The target is FliS, a flagellar secretion chaperone from Ferrimonas. Its site is mostly helical, with nonpolar I78, L82, L85, L111, V115 and I122 alongside polar N81 and T114 and acidic E77, D110 and E117.

Target sequence: MRGSLKAYSKMSVDSQKAEASPHKVVQLLLGGSIDKLIQAKLCIETKQISKKGELTGRTVEILTHLKAALDFEKGGEIADNLSALYEYAIRRITEANAENSGEKLDEVIDLLKTVKEGWDAIPAEHHQLKTPA

The starting design is a 63-residue minibinder: MSKEVRKYYKLAKEKAKQGDPLGILYLILFLIVEYIYPNNPDKKEKLAKKYAKRFEKKLKKRQ

Co-folded model of the target and the binder:
């Protein structure tokens, strides 16, 4: 009992980080994207242009990763449409960054919040399936 | 599914084919509903109606 309890305690902590479901990873990346865009919008309003560029650039990197992680063979029509949505979002963020447009950031924030709401609604029995992005 | 949900599901498909980001978004949401509730028509209808109403509101704001 003594050695097995210590091994499980350490493994449990590392395993939680290593065993995050693909569904949970997508939730975290979408949430992080939304948070960064909200901060970028505030940076536009407070004229922190360098920080705004950093935040929008990081968001584009996240969305590019989500798009690249899509499984078109298993994801079907959902994966196709997620790819198109991410492509639009990346393009719109790039425009917003170039123009310092809070309105274009708001559009993308709303799109990402809405798709995340749908993603969050997927019940736990589906979280271990390899789903698109 | 009710007539209202089918109407907006078809409209989302049409707009998604045109590259409309709002159509793409709501098509994704309708597809997720079908994926997670294949055998629960009450939950499917409830969630799909929520998305159809929101989609309708977003479309009206464009006017």
């Amino acid at each position: 009992m003594r050695g097995s309890l210590k091994a499980y305690s350490k493994m449990s902590v590392d395993s939680q980080k290593a065993e995050a479901s693909p569904h949970k990873v997508v939730q975290l990346l979408l949430g992080g994207s939304i948070d960064k865009l909200i901060q970028a919008k505030l940076c536009i309003e407070t004229k922190q242009i360098s920080k705004k560029g950093e935040l929008t650039g990081r968001t584009v990197e996240i969305l590019t990763h989500l798009k690249a992680a899509l499984d078109f063979e298993k994801g079907g029509e959902i994966a196709d449409n997620l790819s198109a949505l991410y492509e639009y979002a990346i393009r719109r963020i790039t425009e917003a960054n170039a123009e310092n447009s809070g309105e274009k950031l708001d559009e993308v924030i709303d799109l990402l919040k809405t798709v995340k709401e749908g993603w969050d609604a997927i019940p736990a029995e589906h979280h271990q399936l390899k789903t698109p992005a | 599914m009710s007539k209202e949900v089918r109407k907006y599901y078809k409209l989302a498909k049409e707009k998604a084919k045109q590259g409309d980001p709002l159509g793409i978004l709501y098509l994704i949401l309708f597809l997720i509903v079908e994926y997670i509730y294949p055998n629960n028509p009450d939950k499917k209808e409830k969630l799909a109606k929520k998305y159809a109403k929101r989609f309708e509101k977003k479309l009206k704001k464009r006017q």

Binder helix 2 lies along the site from P21 to I36, while R54 and K58 on helix 3 form salt bridges with target E117 and D110. Each round makes a replacement in the template, the best design so far. All structures and binding effects are computational predictions, and none comes from experiment.

In round 1, I24H has a strongly negative predicted effect. On helix 2, I24 rests against target N81, A84 and L85. Histidine keeps A84 and hydrogen-bonds to N81 but loses L85, suggesting that the polar bond is a poor trade for nonpolar packing.

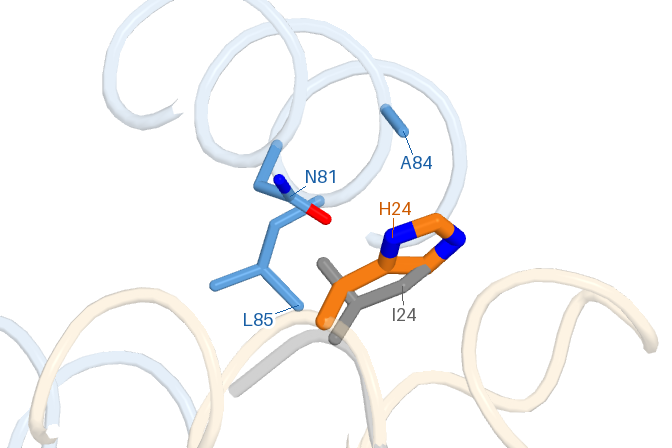
I24H beside target N81, A84 and L85, with the old side chain gray, the new one orange and target residues blue. Each close-up shows one of several predicted models, with close polar atoms joined by dashes; a bond that most other predictions lack is treated as absent in the text.

In round 2, D42K ranks higher and enters the template. Neither side chain at this helix 3 position makes a lasting contact with the target, so contacts do not explain the gain. The charge reversal may suit the acidic site from a distance.

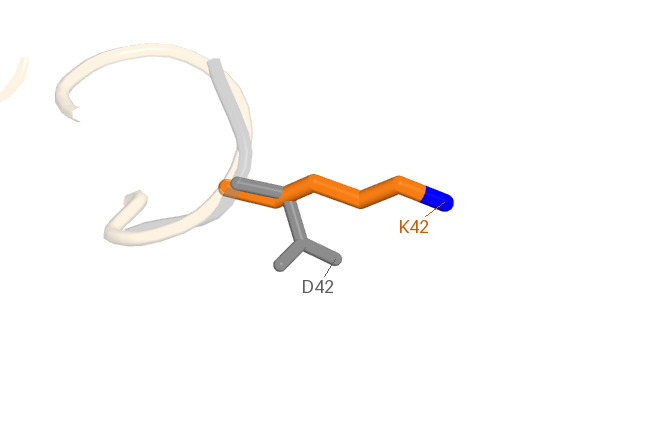
D42K, with no target residue near enough to draw.

Round 3 tries L25M, which is much less likely to bind, by the model. L25 on helix 2 reaches target L85, L111, T114 and V115, whereas methionine retains only L111 and T114. The longer, unbranched chain probably fits this patch poorly despite being hydrophobic.

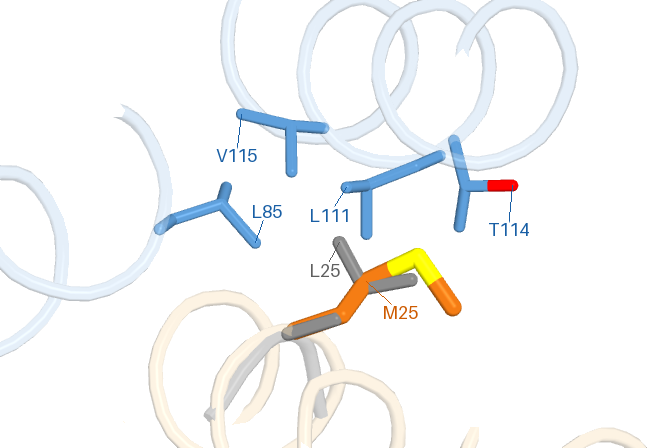
L25M with target L85, L111, T114 and V115.

L27Y, in round 4, ranks far lower. Leucine on helix 2 lies against target N81; tyrosine instead leans on target E77 and hydrogen-bonds to it, while binder I24 loses target A84. In this template, the new bond apparently does not compensate for the altered packing.

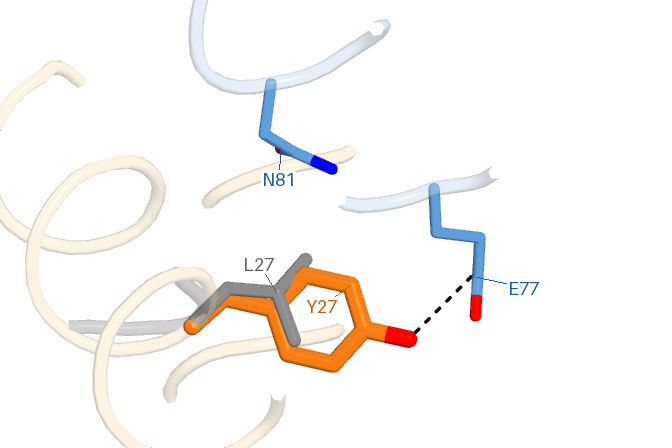
L27Y with target E77 and N81.

In round 5, K13Y is expected to hurt considerably. Both side chains at this helix 1 position only graze target E77, so the contacts leave the size of the penalty unexplained.

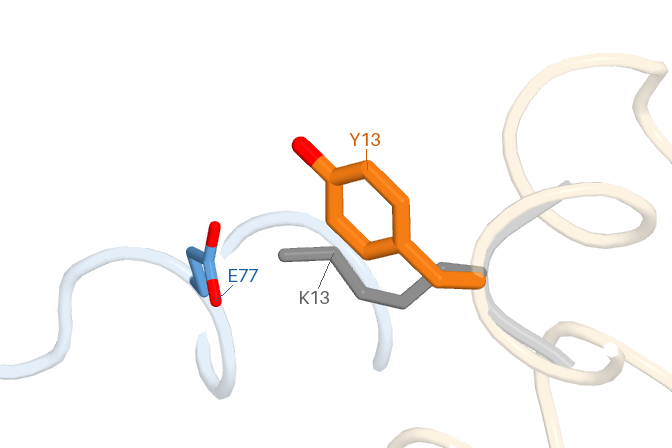
K13Y near target E77.

Round 6 introduces Y35W, and the predicted effect is positive. Y35, late in helix 2, contacts target H126; tryptophan adds target I122 and T131, and binder Y37 gains target P123. The larger ring plausibly covers more of this end of the site. Y35W joins D42K in the template.

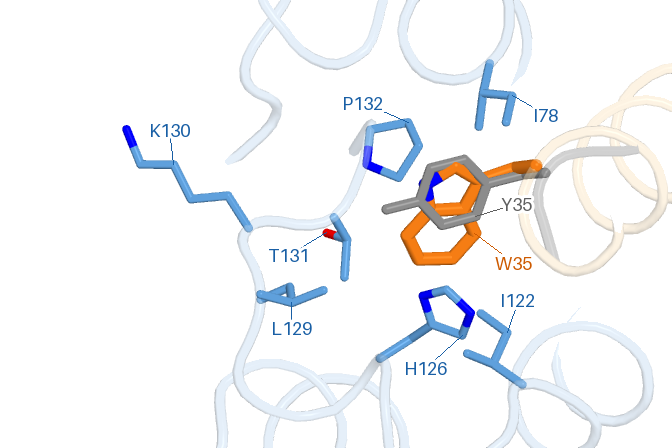
Y35W among target residues including I122, H126 and T131.

In round 7, L25A is more likely to bind, by the model, and is carried forward. Alanine keeps target T114 but gives up L85, L111 and V115. Its neighbors compensate: binder P21 reaches target L111, and binder Y26 and L29 settle against T114, although binder I24 and Y37 lose target A84 and P123, respectively. A small side chain may let the helix seat better as a whole.

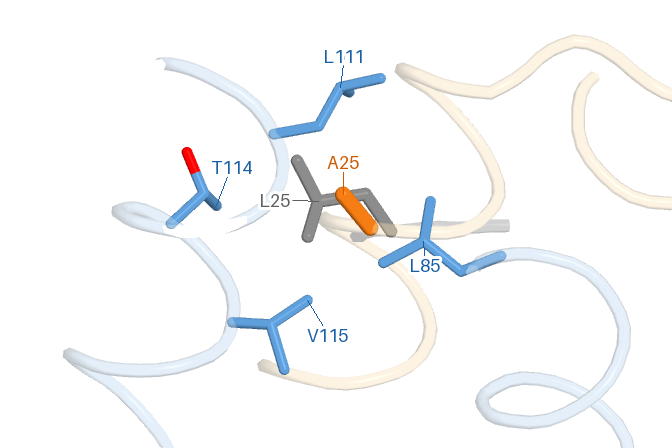
L25A with target L85, L111, T114 and V115.

K13E, in round 8, ranks about level with the template and is not kept. Where lysine brushes target E77, glutamate places a like charge near it but also forms a salt bridge with target R2. Repulsion and attraction may roughly cancel.

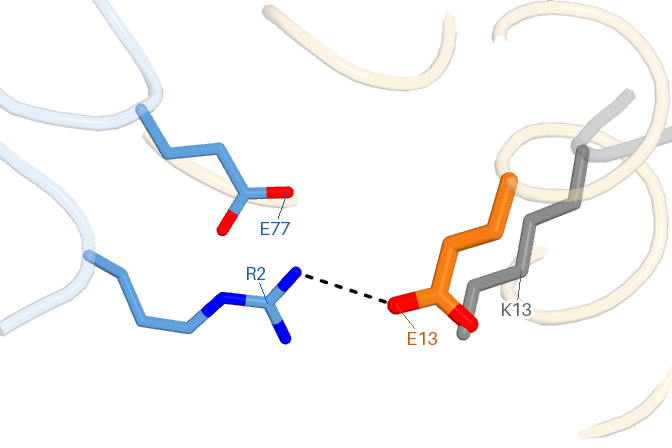
K13E with target R2 and E77.

In round 9, the predicted effect of Y8F is neutral, and the template stands. Neither ring on helix 1 holds a contact with the target, consistent with the tyrosine hydroxyl being dispensable.

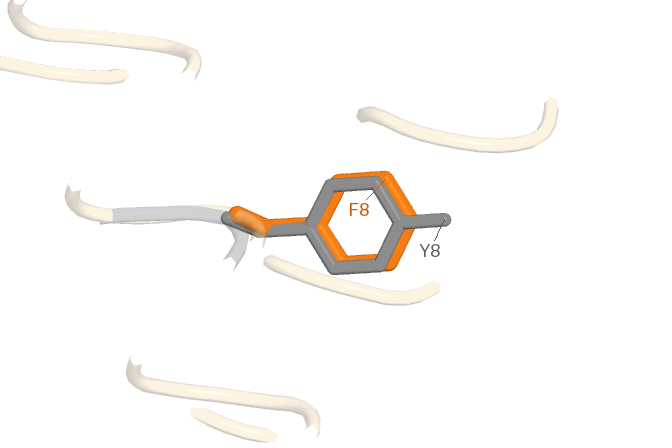
Y8F, with no target residue within drawing range.

Round 10 tests K58R, which is expected to make little difference and is not adopted. In the current template, K58 on helix 3 only skims target D110. Arginine keeps the charge and skims both D110 and T114, probably too lightly to matter.

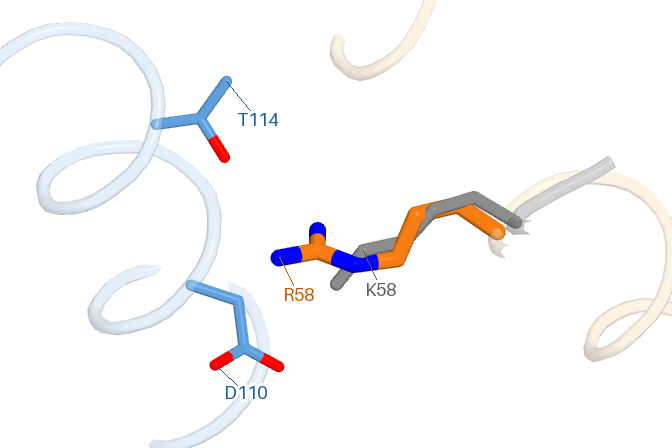
K58R near target D110 and T114.

In round 11, K13G has a roughly neutral predicted effect, and the template keeps its lysine. Glycine gives up the faint touch on target E77 and makes no lasting contact of its own, suggesting that the lysine side chain contributes little to the interface.

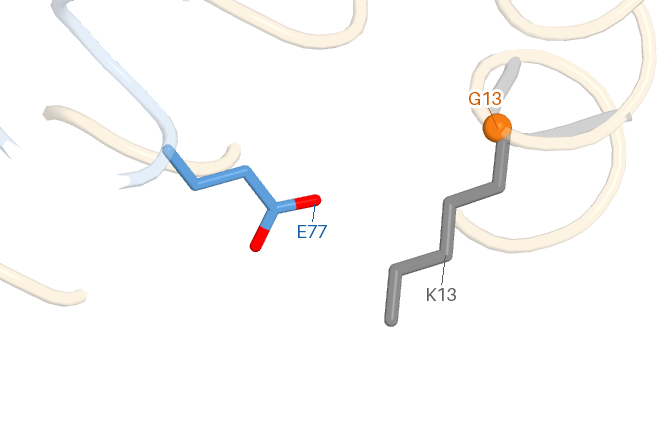
K13G near target E77.

In round 12, A25H ranks far lower. Alanine sits against target T114, but with histidine the binder cannot be placed reliably, so no new contacts can be described. Together with the methionine and alanine results, this suggests that position 25 has little room for bulk.

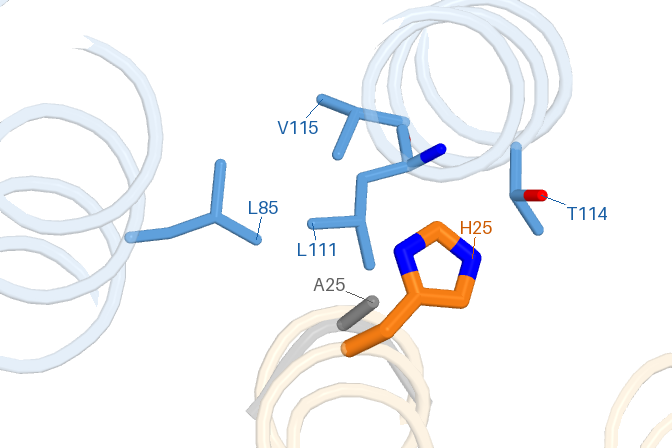
A25H with target L85, L111, T114 and V115.

L31R, in round 13, is expected to hurt. Like leucine, arginine on helix 2 lies against target E77 and I78. It adds a salt bridge to E77, and binder K58 regains its bridge to target D110. The contacts alone do not explain the decline; partly burying a charge beside I78 may cost more than the bridges return.

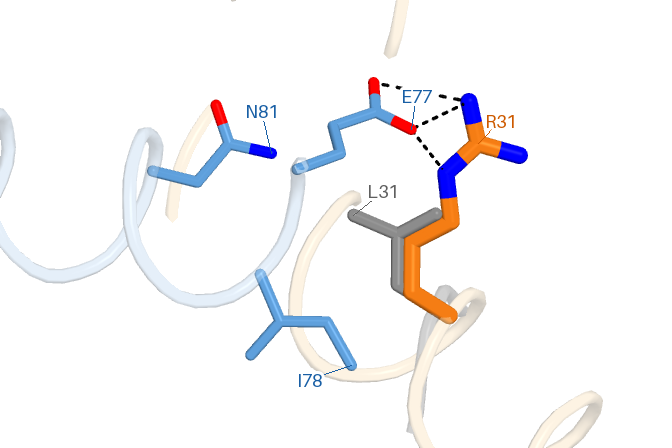
L31R with target E77, I78 and N81.

Round 14 brings L29E, with a strongly negative predicted effect. Glutamate on helix 2 preserves leucine's contact with target T114 and adds a hydrogen bond to the backbone of target G118. A carboxylate is costly to strip of water, and nearby target E117 may also repel it.

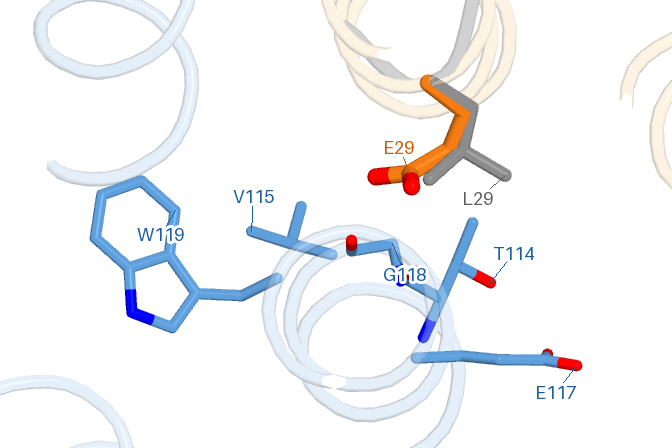
L29E with target T114, V115, E117, G118 and W119.

In round 15, R54L is about as likely to bind as the template, by the model, and is not retained. The helix 3 salt bridge to target E117 gives way to a glancing contact, while binder Y37 regains target P123. Either the bridge contributes little or the added packing may offset its loss.

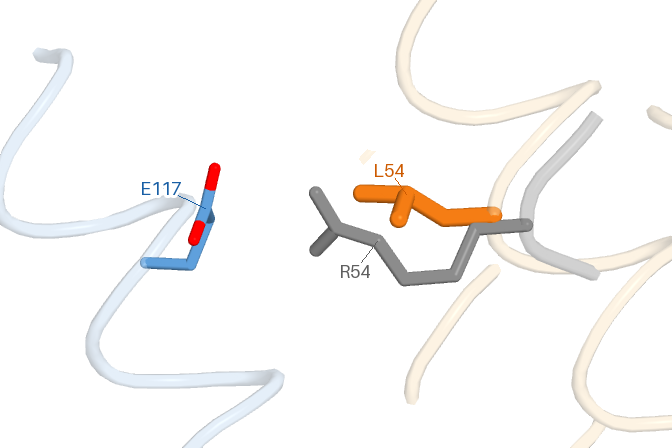
R54L near target E117.

Round 16 returns to L27Y, which ranks about the same as the template and is not kept. Tyrosine again meets and hydrogen-bonds to target E77, but now also preserves leucine's contact with target N81. That may explain the milder result than in round 4. The template has since acquired both Y35W and L25A, so neither alone can be credited.

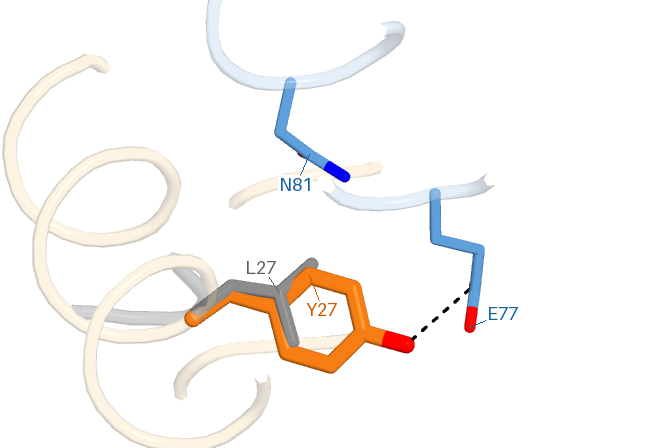
L27Y in the updated template, with target E77 and N81.

The best design is L25A+Y35W+D42K, which ranks far higher than the start and has a confidently predicted interface: MSKEVRKYYKLAKEKAKQGDPLGIAYLILFLIVEWIYPNNPKKKEKLAKKYAKRFEKKLKKRQ

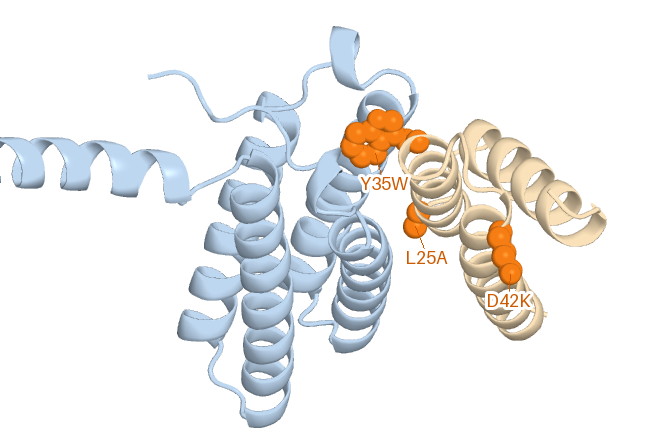
The final complex, with the target pale blue, the binder pale orange and the side chains of L25A+Y35W+D42K as orange spheres.

The predictions favor a largely nonpolar face on binder helix 2. P21 meets target Y88 and L111, I24 and I28 cover the region of target N81 and L85, and L31 rests on target E77 and I78. Position 25 does best with a small alanine, with binder Y26 and L29 joining it against target T114. Farther along, I32, I36 and a large aromatic W35 cover the surface around target I122 and H126. Position 27 accepts leucine or, depending on the template, tyrosine.

On helix 3, lysine is favored over aspartate at position 42, and K50 and R54 pair with target E117, although R54 appears replaceable. The predictions disfavor methionine or histidine at binder position 25, histidine at 24, glutamate at 29, arginine at 31 and tyrosine at 13. On helix 2, no replacement that adds a hydrogen bond or salt bridge ranks higher, so well-sized nonpolar side chains are the preferred way to cover this site.